The target is a TIGR04540 family protein from Clostridia.

Target sequence: MRKVYKNPKELATCLKDLVDLYLDDLMTYEKLEEKVSKIVEANKNSIYKNEVINTKLANVLGDLRIDVINKIVKEKN

Starting nanobody, numbered sequentially along the chain: EVQLLESGGGLVQPGGSLRLSCAASGFPVEFFRMSWVRQAPGKGPEWVSAIEAPTGSTDYADSVKGRFTISRDNSKNTLYLQMNSLRAEDTAVYYCAKHRNSRPYIPRFRGQGTLVTVSS

Co-folded model of the target and the binder:
Amino acid sequence: MRKVYKNPKELATCLKDLVDLYLDDLMTYEKLEEKVSKIVEANKNSIYKNEVINTKLANVLGDLRIDVINKIVKEKN
Amino acid sequence: EVQLLESGGGLVQPGGSLRLSCAASGFPVEFFRMSWVRQAPGKGPEWVSAIEAPTGSTDYADSVKGRFTISRDNSKNTLYLQMNSLRAEDTAVYYCAKHRNSRPYIPRFRGQGTLVTVSS
């Protein structure tokens, strides 16, 4: 799994697949937090615009996965 | 890891009320479909109610509509079932259940249950 993604669709798909593993009980919440935090840290400006997940990523992720990612990012702070 | 702990059951007269609680740990309740299921003595499990994620939309079995209300408190990571106008046929062990996103109608985890007895 790469840290930095230049292609927005690849970044969105990576995050989607991680969250889906968690939502299907194939990954623990703690492991999801670890993996998502690393990807967000490395790609923050590609993921967030004005503290909101940008539209290209949001269209791939959907509301539920966005809520999961935002909770993890908020808890990190 | 994932734990669900039901409480609030007891003995109550017909027409009475109880509030059941389901304390969840190991996952945020707001991310999953959560449900209440009950099992009366000598019977199979009966679905009672569900609350959807992330919307919070609720649904109920016909037998409890208008009497029971499912809710959740995300800050306490707790699911509730408010039961009003209780009847003898509501007597059962009540379980809360966590569902998987890809198989939302098959519960993944249950708690140990809490007994509700409705008797004169």

All structures and binding effects here are computed predictions, and confirming them would take experiments.

## Round 1: position 100

Substituting R to Y at position 100, in the binder's CDR3, gives a predicted loss against the starting design, which remains the parent (the best design so far). R100 lies against the target's D24 and D25, whereas the tyrosine variant has no reliably modelled placement. Removing a positive charge beside these acidic residues is a likely cause.

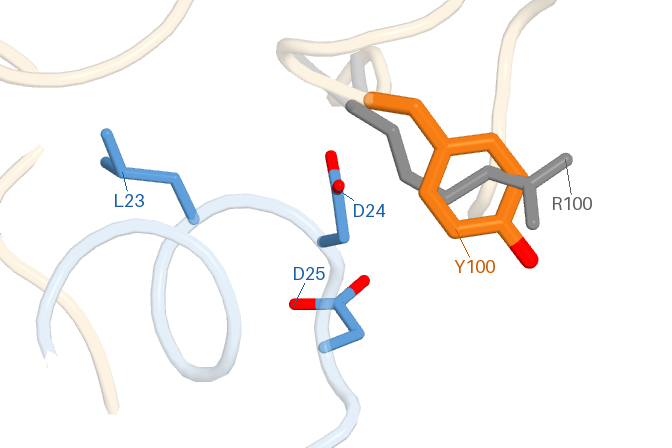
R to Y at position 100 near target L23, D24 and D25, with the old side chain gray, the new one orange and target residues blue. Throughout, dashed lines are the polar contacts of just the one model drawn; the text follows the consensus of the predictions, so the two can differ.

## Round 2: positions 32 and 100

A variant combining F to L at position 32 in CDR1 with R to L at position 100 ranks lower. In the parent, F32 rests on target Y22 and L23, and R100 on the neighbouring aspartates. The new contacts are uncertain, and lost aromatic surface, lost charge or both could be responsible.

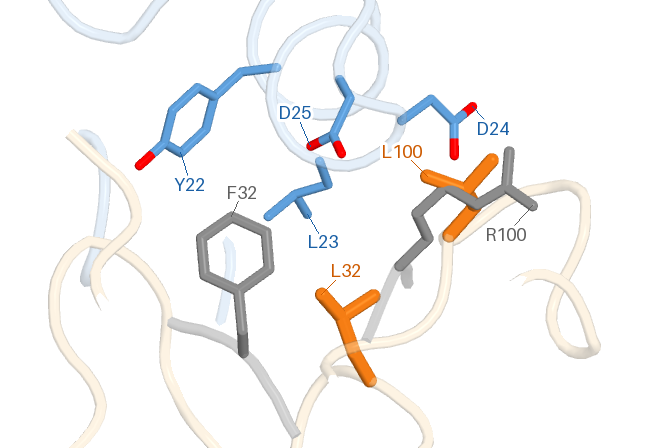
F to L at position 32 and R to L at position 100, with target Y22, L23, D24 and D25.

## Round 3: positions 98 and 109

Together, K to D at position 98 and F to V at position 109, both in CDR3, are predicted to diminish binding. K98 forms a salt bridge with target D25, which F109 only grazes. An aspartate at 98 would plausibly repel D25, but the variant's placement is unreliable and neither substitution is tested alone.

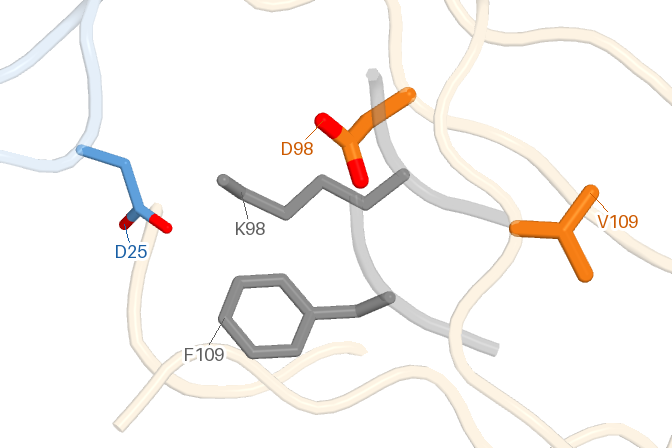
K to D at position 98 and F to V at position 109, with target D25.

## Round 4: position 28

With P to R at position 28 in CDR1, predicted affinity decreases. The proline sits against target Y29 and K71. Arginine's contacts cannot be assigned, though its long, positive side chain may be poorly suited to a site beside a lysine.

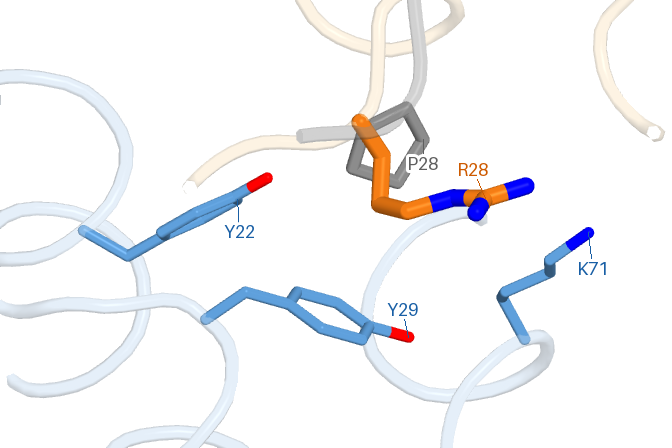
P to R at position 28, with target Y22, Y29 and K71.

## Round 5: position 27

Changing F to I at position 27 in CDR1 leaves the ranking about level, and the parent is kept. F27 only brushes target Y22, which may explain the tolerance, although the isoleucine variant's binding geometry is uncertain.

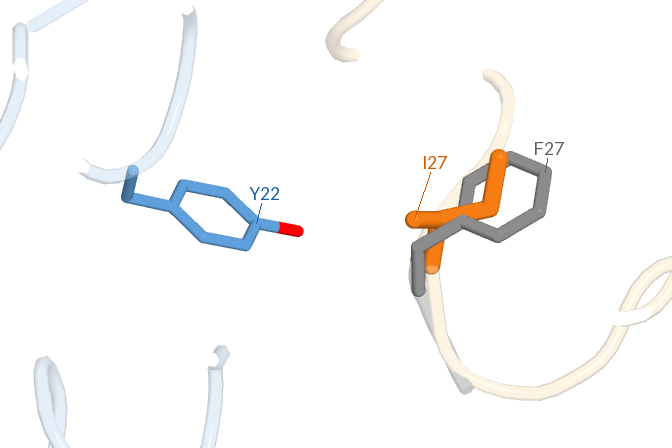
F to I at position 27, with target Y22.

## Round 6: position 55

The substitution T to S at position 55 in CDR2 has little predicted effect and is not retained. Neither residue keeps a steady contact with the target, so threonine's extra methyl group appears unimportant.

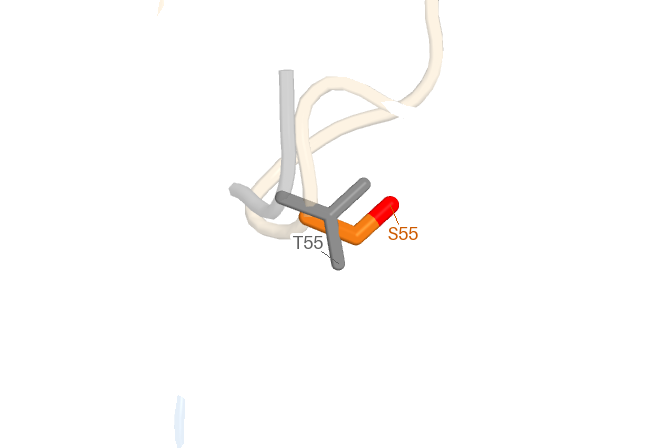
T to S at position 55, with no target residue near enough to draw.

## Round 7: position 100

The variant with R to H at position 100 ranks lower than the parent. Its complex cannot be modelled with confidence. Histidine is shorter than arginine and mostly uncharged at neutral pH, so it probably complements target D24 and D25 less well.

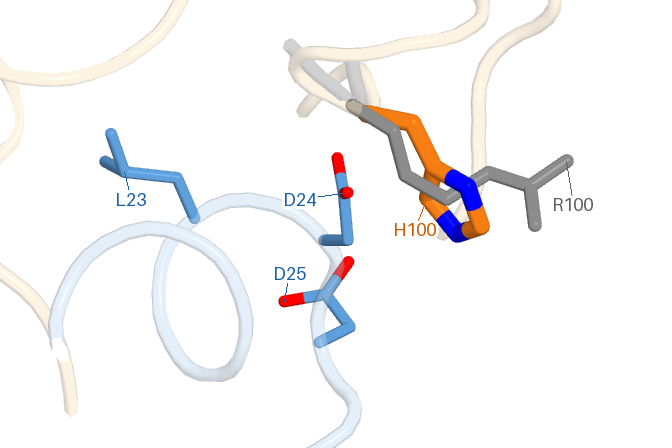
R to H at position 100, with target L23, D24 and D25.

## Round 8: position 54

After P to S at position 54 in CDR2, predicted affinity is essentially unchanged, and the parent stands. Proline's nonpolar contact with target L64 gives way to a hydrogen bond from serine to target D67. These interactions may be of similar value.

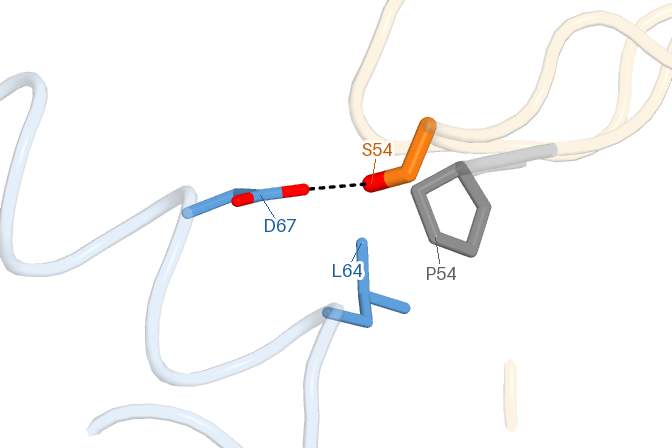
P to S at position 54, with target L64 and D67.

## Round 9: position 101

Substituting N to Y at position 101 in CDR3 gives a predicted gain, and this variant becomes the parent. Tyrosine preserves asparagine's packing and backbone-to-backbone hydrogen bond with target L23, while adding contact with target L64 and a backbone hydrogen bond to target D24. Binder F31 now also reaches L64, although binder E30 loses its salt bridge to target K71. An aromatic ring spanning the leucines plausibly buries enough nonpolar surface to outweigh that loss.

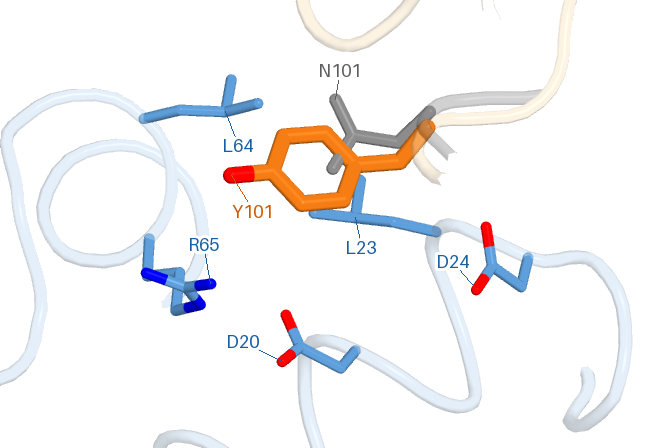
N to Y at position 101, with target D20, L23, D24, L64 and R65.

## Round 10: position 27

On the Y101 parent, F to Y at position 27 is predicted to diminish binding. F27 has only marginal contact with target Y22, and the tyrosine cannot be placed reliably, so the contacts do not explain the result.

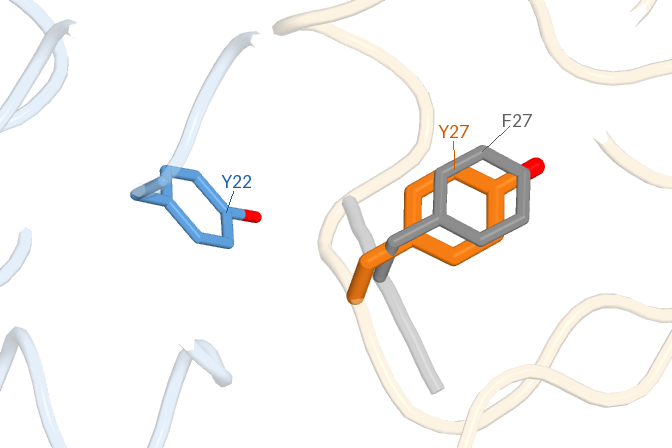
F to Y at position 27, with target Y22.

## Round 11: position 100

Changing R to N at position 100 brings a predicted loss. Asparagine still lies against target D24, and binder F109 gains contact with target D25, but binder F31 loses target L64. As with the other replacements here, the missing positive charge may matter: simply touching D24 seems insufficient.

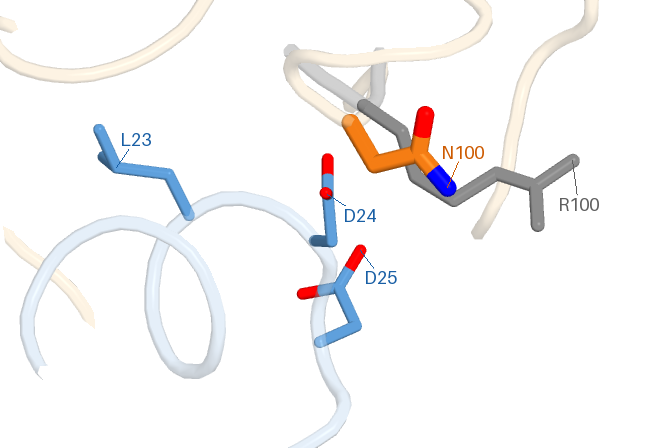
R to N at position 100, with target L23, D24 and D25.

## Round 12: position 102

With S to Y at position 102 in CDR3, predicted affinity decreases sharply. Serine hydrogen-bonds to target D24 through both backbone and side chain. No dependable model of the variant emerges, but tyrosine's hydroxyl sits much farther from the backbone and probably cannot reproduce that arrangement.

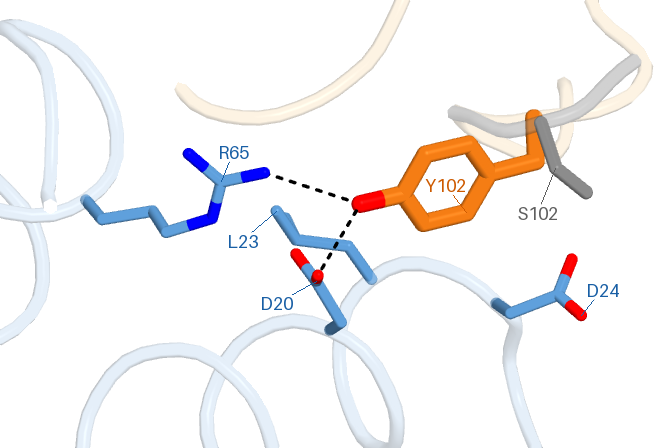
S to Y at position 102, with target D20, L23, D24 and R65.

## Round 13: positions 31 and 102

Pairing F to Y at position 31 in CDR1 with S to H at position 102 produces a large predicted loss. In the parent, F31 nestles among target L64, D67, V68 and K71, while S102 bonds to target D24. Burying a hydroxyl near L64 and V68 could be costly, but the new contacts are unknown and this round cannot separate the substitutions.

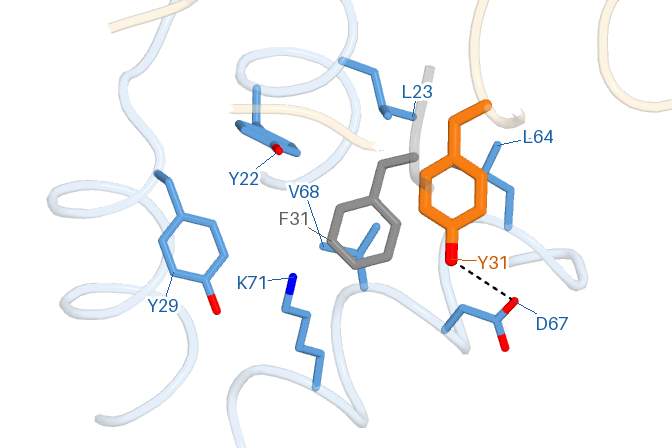
F to Y at position 31, with target residues including L64, D67, V68 and K71.

## Round 14: position 32

Made alone, F to L at position 32 ranks far lower than the parent. The variant has no trustworthy bound arrangement. Since leucine is also hydrophobic, the result suggests that target Y22 and L23 favor the size and flat face of phenylalanine.

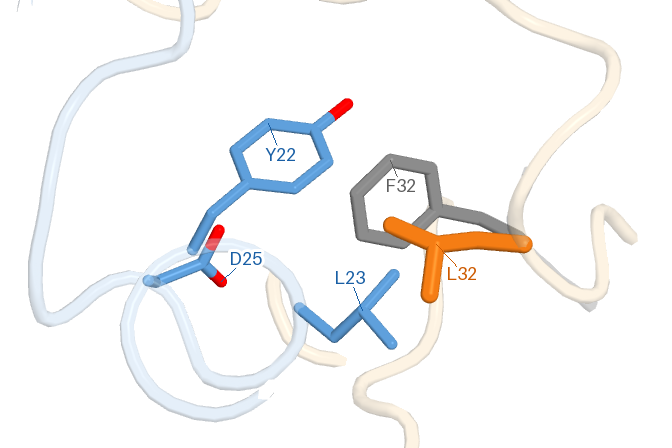
F to L at position 32, with target Y22, L23 and D25.

## Round 15: position 28

The substitution P to L at position 28 is predicted to diminish binding greatly. Proline contacts target K71 in this parent, while leucine's placement is unresolved. Leucine may give up proline's backbone constraint without supplying a compensating interaction.

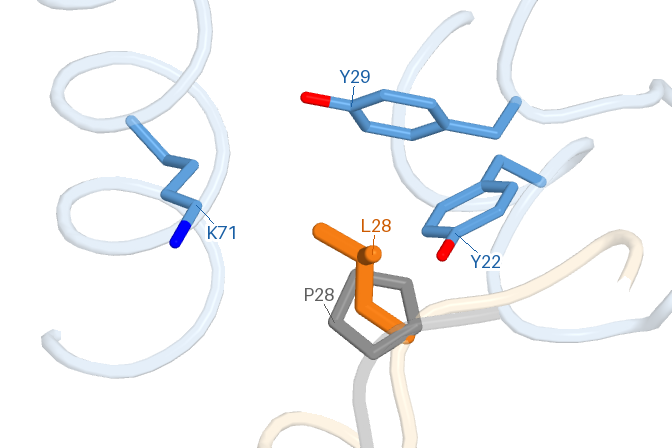
P to L at position 28, with target Y22, Y29 and K71.

## Round 16: position 28

The substitution P to H at position 28 is predicted to boost binding greatly, and it joins Y101 in the parent. Histidine keeps the contact with target K71, packs against target Y29 and makes a backbone hydrogen bond to target Y22. Binder E30 also regains its salt bridge to K71. Replacing proline frees a backbone NH, but arginine and leucine do that too, so the fit of a flat, largely neutral ring probably makes the difference.

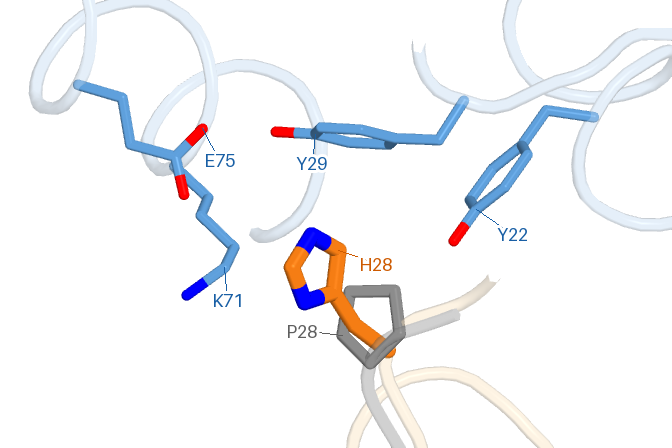
P to H at position 28, with target Y22, Y29, K71 and E75.

## Round 17: positions 54 and 102

When P to G at position 54 accompanies S to H at position 102, predicted affinity increases, and both are carried forward. Glycine retains little of proline's contact with target L64, but binder A53 now settles against that leucine. Histidine preserves serine's hydrogen bonding to target D24 and adds packing against target D20 and D24, while binder R108 gains packing against target D25.

Neither substitution can be credited alone. Still, H102 is accommodated here, which points to Y31 as the likelier problem in round 13, albeit on a different parent.

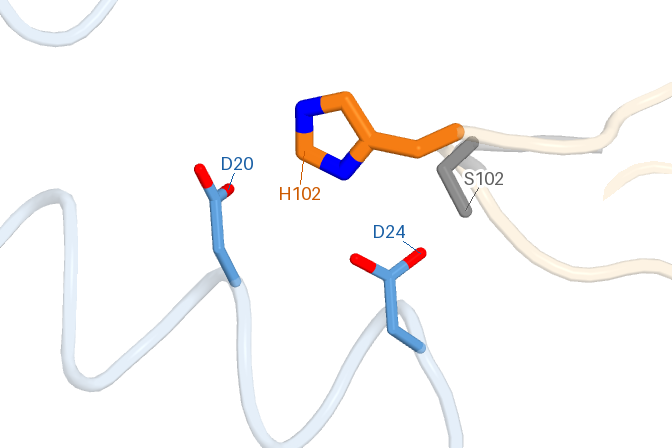
S to H at position 102, with target D20 and D24.

## Round 18: positions 53 and 99

A variant carrying A to F at position 53 in CDR2 and H to M at position 99 in CDR3 ranks lower. Phenylalanine contacts target L64, as alanine does, without finding new partners, and methionine loses histidine's faint contact with target L23. These small differences do not clearly explain the loss or assign it to either substitution.

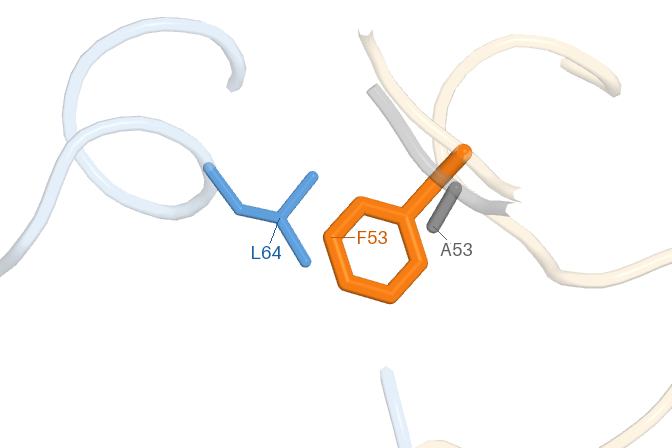
A to F at position 53, with target L64.

## Final design and target preferences

The round 17 variant is the best overall and ranks far higher than the start. It carries P to H at position 28, P to G at position 54, N to Y at position 101 and S to H at position 102, and its interface is predicted with confidence.

Final sequence: EVQLLESGGGLVQPGGSLRLSCAASGFHVEFFRMSWVRQAPGKGPEWVSAIEAGTGSTDYADSVKGRFTISRDNSKNTLYLQMNSLRAEDTAVYYCAKHRYHRPYIPRFRGQGTLVTVSS

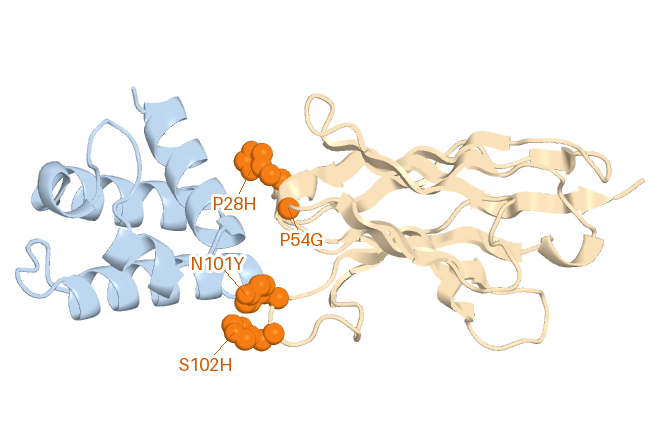
The final complex, with the target pale blue, the binder pale orange and side chains that differ from the start as orange spheres.

The predictions favor an interface carried by CDR1 and CDR3, with rings covering the target's helical surface. Binder H28 meets target Y29 and K71, binder F31 lies by target L64 and V68, binder F32 covers target Y22 and L23, and binder Y101 spans target L23 and L64.

Around the target's acidic D24 and D25, they favor positive side chains at binder positions 98 and 100, and a residue at 102 that can hydrogen-bond to D24, such as serine or histidine. Positions 54 and 55 in CDR2 appear tolerant of the small residues tried.

The predictions argue against removing the charge of R100, and against leucine at 32, leucine or arginine at 28, and tyrosine at 27 or 102. Tyrosine at 31, aspartate at 98 and phenylalanine at 53 are also suspect, though each is seen only alongside another substitution.